# Shaping a nanobody against a DUF5615 protein

A tryptophan on a helix, with two arginines nearby, marks the site considered here on a DUF5615 domain-containing protein from Hyphomonadaceae.

Target sequence: MFLIDENLSWRLVRLIEQEFPDCRHLSSCGLMTARDEDVWAYAKANGFVLLSKDDDMQELVERHGAPPKLVWLKLGNVSTSQIAQVMLSRANDIRDFLQSPSGQLLVLD

Starting nanobody: QVQLQESGGGLVQAGGSLRLSCAASGSIDSSYSMGWYRQAPGKEREFVAAIDWDGYTNYADSVKGRFTISRDNAKNTVYLQMNSLKPEDTAVYYCAVMDADTDRVYYWGQGTQVTVSS

The predicted pose of the binder on its target:
Amino acid sequence: MFLIDENLSWRLVRLIEQEFPDCRHLSSCGLMTARDEDVWAYAKANGFVLLSKDDDMQELVERHGAPPKLVWLKLGNVSTSQIAQVMLSRANDIRDFLQSPSGQLLVLD
Amino acid sequence: QVQLQESGGGLVQAGGSLRLSCAASGSIDSSYSMGWYRQAPGKEREFVAAIDWDGYTNYADSVKGRFTISRDNAKNTVYLQMNSLKPEDTAVYYCAVMDADTDRVYYWGQGTQVTVSS
Repeated sequence: MFLIDENLSWRLVRLIEQEFPDCRHLSSCGLMTARDEDVWAYAKANGFVLLSKDDDMQELVERHGAPPKLVWLKLGNVSTSQIAQVMLSRANDIRDFLQSPSGQLLVLD
Repeated sequence: QVQLQESGGGLVQAGGSLRLSCAASGSIDSSYSMGWYRQAPGKEREFVAAIDWDGYTNYADSVKGRFTISRDNAKNTVYLQMNSLKPEDTAVYYCAVMDADTDRVYYWGQGTQVTVSS
């Protein structure tokens, strides 16, 4: 489902798994020090949607287009639990975005 | 302040097993995760495994299925059972205590050497 960027906690996988199964964090993939281009390529190759709060990742997705799609978190300084609650409360919107043939970027703010 | 003491490292033949322990001095509560990192000569320190207060685990793909992390919250101790060891597992293994929310490492142990001979 989601490939979770290094700036988000690996614990997010557990917190959202009921609605968004099969998520991976970069720590488990050995990508914690990888360049954004390599993370992007990994997501494309393995069918992940990117989950990130990184501006550089957003620019990369806009330049290349989907796939992979990006869910971009612009929630400010919030806890991992608060991020999870936003994602769960908007699960239908996120799923609609994931299923859209033209969707490239979803901003959660 | 939290101080971390690793033990259980050593020399082992490929295919063998070791169990690492890390005892934390000081107060550890549900706001912390504990884990293990390793650093081979000439390489950057890399993530191995982590466990949160509730026992949920995260493993690097390179060790998944061979290593098992566990913790005893009453003893403030984290363990790493390492089975089917390979020469590639040779490294200094560092215990870490990290923020459960951000994964930022607040405290590092001094490290214990694990050497796997072929």

All structures and effects on binding are computed, not measured. Numbering runs sequentially along each chain and follows no antibody scheme. Every swap is in the binder, and each candidate is compared with the baseline, the best design so far.

## 1. Asp54Phe and Asp101Tyr

Asp54 in CDR2 has no steady contact, while Asp101 in CDR3 rests against target Ser79 and hydrogen-bonds to Thr80. Predicted affinity falls sharply, and no reliable pose emerges. A bulky ring may disrupt the Thr80 bonds, although either swap could be responsible.

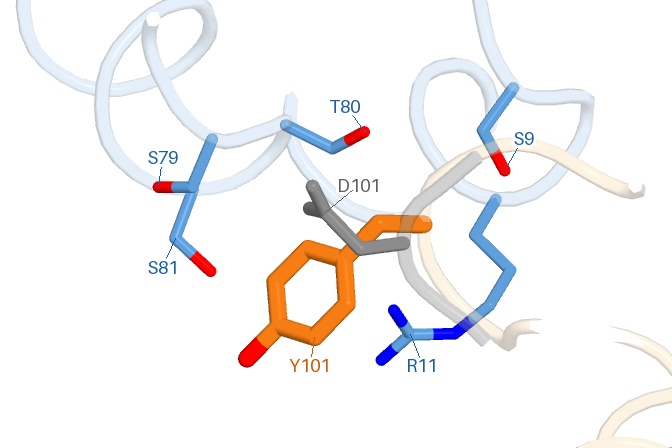
Asp101Tyr overlaid on the earlier pose near target Ser79 and Thr80, with the old side chain gray, the new orange and target residues blue. Dashes in these pictures mark polar contacts in a single prediction; only those that persist from model to model count as bonds in the text.

## 2. Tyr56Glu and Asp103Asn

Tyr56 in CDR2 lies against target Trp10 and Arg14; Asp103 in CDR3 hydrogen-bonds to target Ser9 and the Trp10 backbone. Predicted affinity rises, and both swaps enter the baseline.

Glu56 forms a salt bridge with Arg14, and Asn103 bonds to the backbone of target Glu6 and Leu8, plausibly because an amide can donate hydrogen bonds where a carboxylate cannot. Target Arg11 switches its salt bridge from binder Asp52 to Asp101. Neither swap can be credited alone.

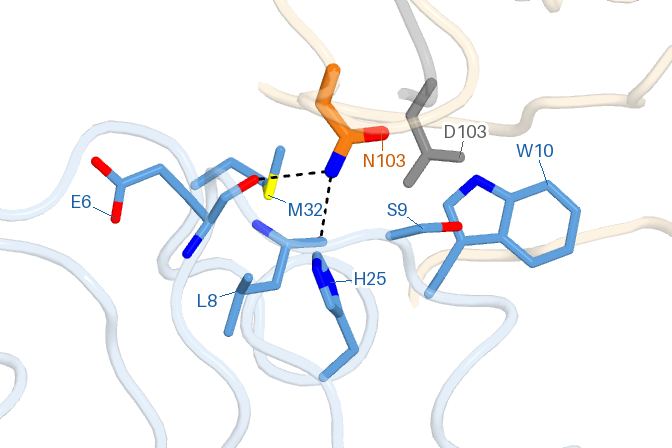
Asp103Asn beside target Glu6, Leu8, Ser9 and Trp10.

## 3. Asn58Tyr

Asn58 in CDR2 touches target Trp10 and hydrogen-bonds to Ser27. With tyrosine, predicted affinity drops steeply. The ring contacts target Trp10 and Arg11, but the Ser27 bond disappears, as does the bond from binder Ala100 to Arg11. The added packing apparently cannot repay these losses.

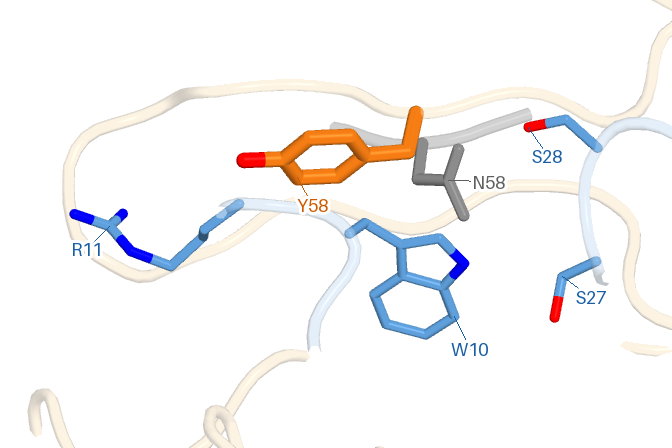
Asn58Tyr near target Trp10, Arg11 and Ser27.

## 4. Glu56Asn and Asn103Asp

Glu56 pairs with target Arg14, and Asn103 bonds to the target backbone at Glu6 and Leu8. Predicted affinity falls. Asn56 holds Arg14 through a hydrogen bond, while Asp103 returns to Ser9 and Trp10. The cost may lie in the lost charge pair, the lost backbone bonds or both.

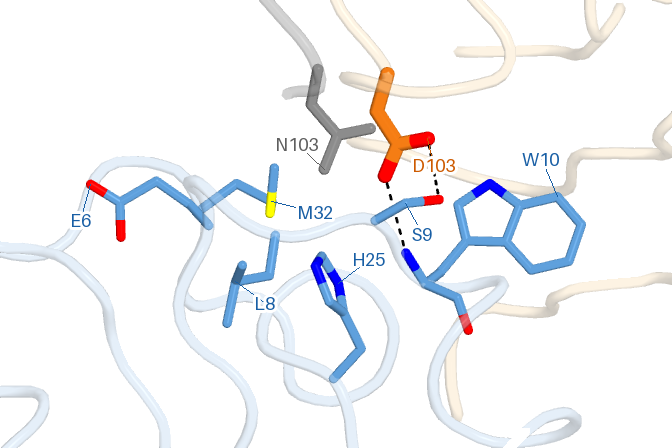
Asn103Asp among target Glu6, Leu8, Ser9 and Trp10.

## 5. Asp101Asn and Asn103Trp

Asp101 engages target Ser9, Arg11, Ser79 and Thr80, while Asn103 holds Glu6 and Leu8. The result is a large fall in predicted affinity, with no dependable pose. Tryptophan may be too large for the space asparagine occupies, but a charge is removed too.

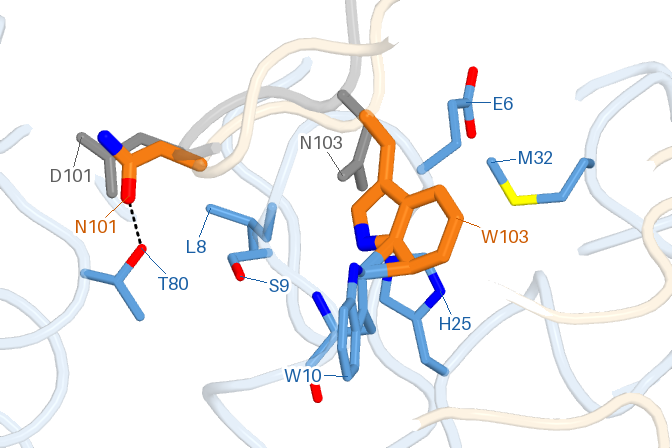
Asn103Trp and Asp101Asn with target Glu6, Leu8 and Thr80.

## 6. Asp52Trp and Asn58Trp

Asp52 in CDR2 only grazes target Trp10 and Arg11; Asn58 contacts Trp10 and Ser27. Predicted affinity is essentially unchanged, so the baseline stays.

Trp52 lies against Trp10 and Arg11. Trp58 keeps a Ser27 bond and spreads over target Trp10, Val13, Arg14 and His25. Arg11 trades binder Ala100 and Asp101 for Asp54 and Glu56, so gains and losses may cancel.

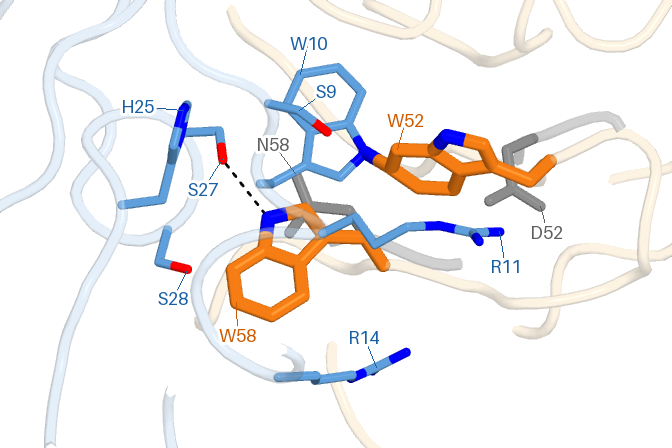
Asn58Trp and Asp52Trp around target Trp10, Arg11 and Ser27.

## 7. Tyr59Asn and Asp101Asn

Tyr59 in CDR2 brushes target Ser28, and Asp101 links target Arg11 and Thr80. Here predicted affinity declines. Asn59 remains peripheral, while Asn101 keeps the Thr80 bonds but replaces the Arg11 salt bridge with a hydrogen bond. The missing charge is a plausible cause, though not an isolated one.

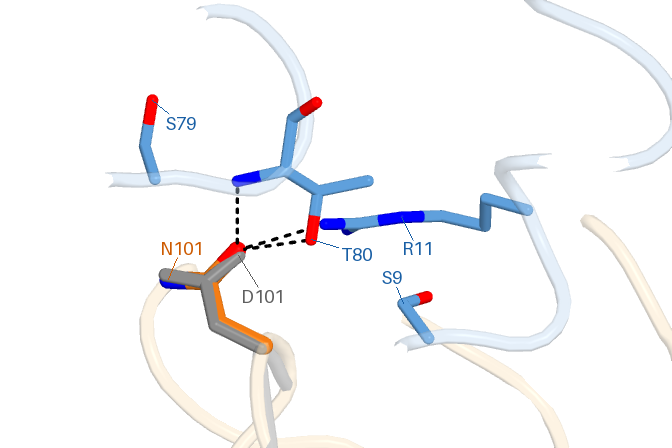
Asp101Asn beside target Arg11, Ser79 and Thr80.

## 8. Thr57Leu and Tyr59Asp

These CDR2 residues skim target Trp10 and Ser28, respectively. Predicted affinity holds about level, and neither swap is kept. Both replacements remain at the margin of the interface, which probably explains the tolerance.

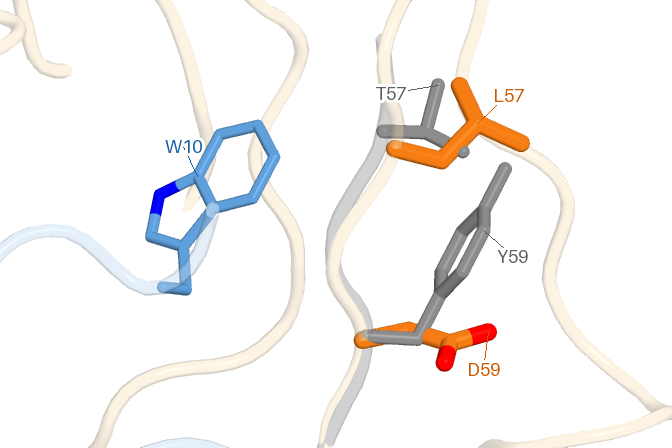
Thr57Leu and Tyr59Asp with target Trp10.

## 9. Asp52Tyr and Asn58Leu

Asp52 sits at the edge of target Trp10 and Arg11, and Asn58 bonds to target Ser27. Predicted affinity plunges, and the binder cannot be placed with confidence. Leucine's side chain cannot hydrogen-bond to Ser27, which may contribute alongside any effect of Tyr52.

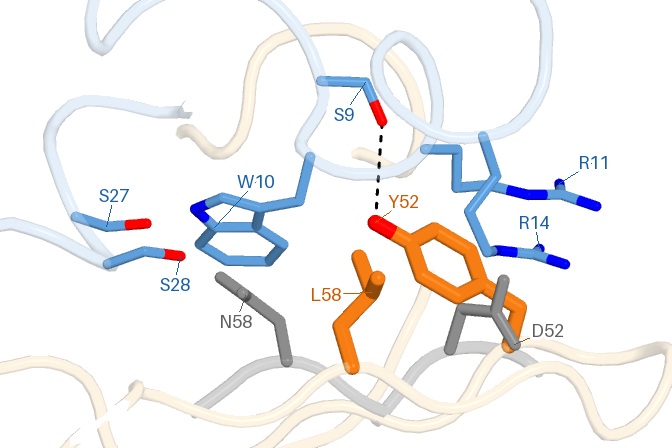
Asn58Leu and Asp52Tyr near target Trp10, Arg11 and Ser27.

## 10. Glu56Ala

Glu56 makes the salt bridge to target Arg14. Trimming it leaves predicted affinity about the same, and the baseline retains glutamate. Ala56 touches target Trp10 instead, suggesting that the bridge is dispensable or that this packing compensates.

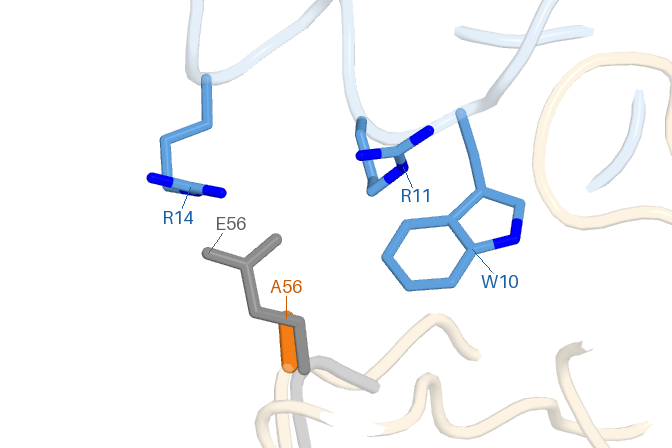
Glu56Ala beside target Trp10 and Arg14.

## 11. Ala50Val and Asn58Pro

Ala50 in CDR2 lightly touches target Trp10, while Asn58 meets both Trp10 and Ser27. A steep fall in predicted affinity follows. Both new residues contact Trp10, but the Ser27 bond is gone. That loss, proline's backbone constraint or crowding by valine could each matter.

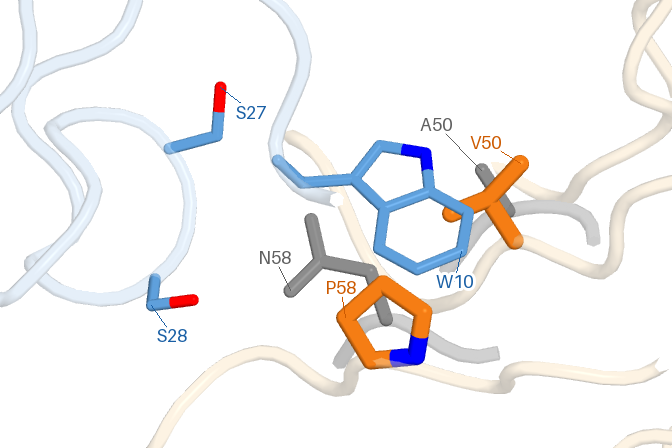
Asn58Pro and Ala50Val near target Trp10 and Ser27.

## 12. Thr57Ser and Asn58His

Thr57 scarcely reaches target Trp10, whereas Asn58 rests on it and bonds to Ser27. Predicted affinity rises, making this the baseline. Ser57 stays marginal, and His58 preserves both contacts. Its compact polar ring may fit Trp10 better while still bonding to Ser27, though Ser57's share is unknown.

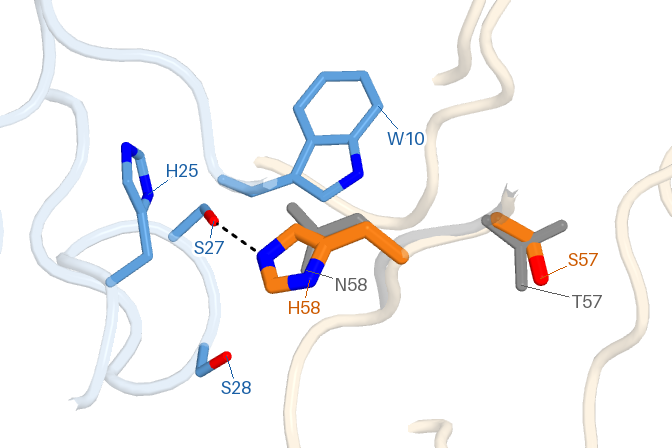
Asn58His and Thr57Ser with target Trp10, His25 and Ser27.

## 13. Ser33Thr and Tyr59Ile

Ser33 in CDR1 has no steady partner, and Tyr59 grazes target Ser28. Together the swaps lower predicted affinity. Thr33 just reaches target Trp10 and Ile59 remains peripheral; the contacts do not explain the decline.

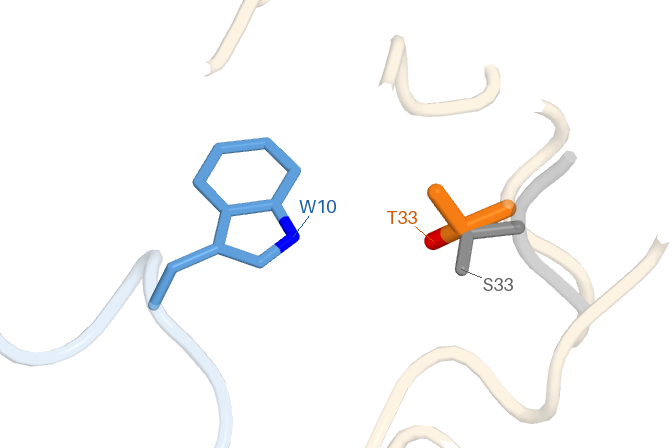
Ser33Thr near target Trp10.

## 14. Thr102Ile

Thr102 in CDR3 makes only glancing contact with target Glu6, Asn7, Leu8 and Lys53. Predicted affinity falls sharply. Ile102 has no steady contact, and binder framework residue Phe47 loses its packing against target Met32. Threonine's small polar side chain may support the loop's shape in a way its contacts do not reveal.

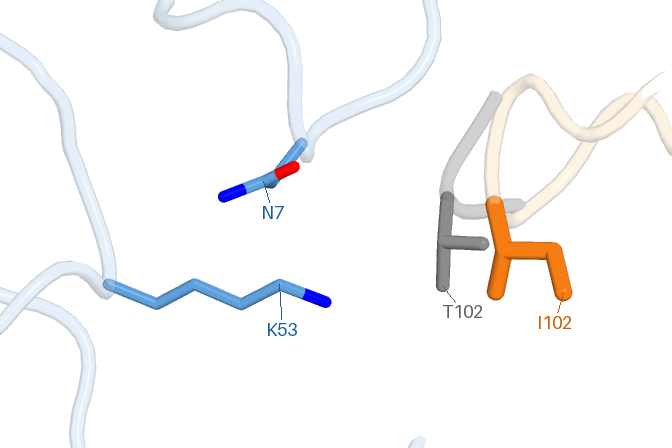
Thr102Ile with target Asn7 and Lys53.

## 15. Glu56Gly and Asn103Asp

Glu56 bridges to target Arg14, and Asn103 bonds to target Glu6 and Leu8. This candidate loses predicted affinity. Gly56 hardly meets the target, and Asp103 again shifts to Ser9 and Trp10. Because alanine is tolerated at 56, suspicion falls on Asp103, although glycine's flexibility could also contribute.

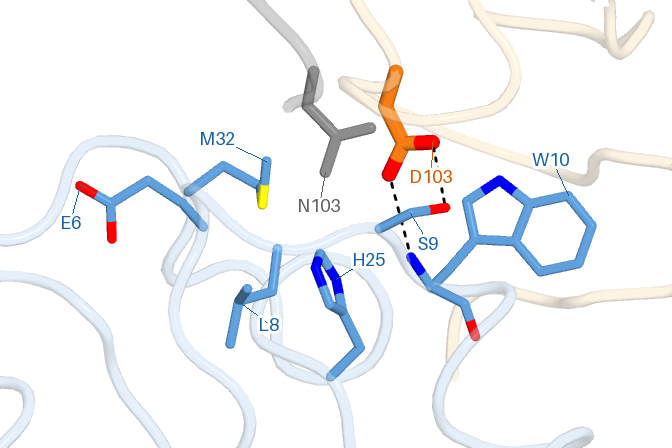
Asn103Asp beside target Glu6, Leu8, Ser9 and Trp10.

## 16. His58Glu and Asp101Arg

His58 contacts target Trp10 and Ser27; Asp101 engages target Ser9, Arg11, Ser79 and Thr80. Predicted affinity drops far below the baseline, and no trustworthy pose remains. Arg101 could repel Arg11, while Glu58 gives up the ring beside Trp10.

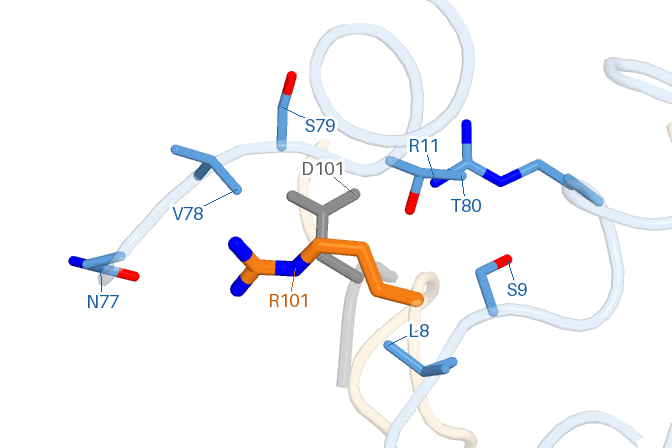
Asp101Arg overlaid on the earlier pose near target Arg11, Ser79 and Thr80.

## 17. Ser33Asp

Ser33 makes no lasting contact with the target. With aspartate, predicted affinity rises, and the swap is kept. Asp33 hydrogen-bonds to target Trp10 and takes over the Arg11 salt bridge from binder Asp101. The gain probably comes from one previously idle position engaging both residues.

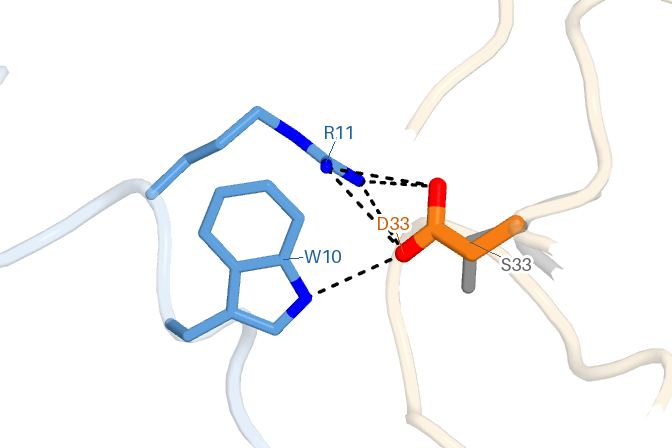
Ser33Asp beside target Trp10 and Arg11.

## What the target favors

The best design is candidate 17: QVQLQESGGGLVQAGGSLRLSCAASGSIDSSYDMGWYRQAPGKEREFVAAIDWDGESHYADSVKGRFTISRDNAKNTVYLQMNSLKPEDTAVYYCAVMDADTNRVYYWGQGTQVTVSS

It carries Ser33Asp, Tyr56Glu, Thr57Ser, Asn58His and Asp103Asn. Its interface is confidently modelled, and its predicted affinity is far above that of the start.

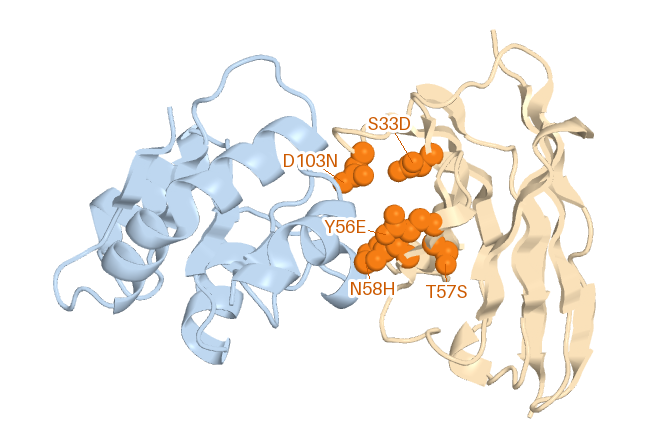
The final complex, with the target pale blue, the binder pale orange and changed side chains as orange spheres.

The predictions favor polar and acidic partners around target Trp10 and Arg11, with binder Asp33 the only gain traced to a single swap. Position 58 appears to need a side chain that both lies against Trp10 and bonds to Ser27. Histidine, asparagine and tryptophan do so, whereas candidates carrying tyrosine, leucine, proline or glutamate there fare much worse.

In CDR3, the predictions favor Asp101 against target Thr80, threonine at 102, and Asn103 facing the backbone of target Glu6 and Leu8. They discourage Ile102 and, on the evidence of paired swaps, Asn101, Asp103 and bulky residues at either position.

Binder positions 56 and 57 appear more forgiving. Framework residues Glu44, Phe47 and Asp61 meet target Thr33, Ser27 and Arg24, respectively, but remain untested. Across the site, added hydrophobic bulk brings no predicted gain, and is best avoided where it costs a hydrogen bond.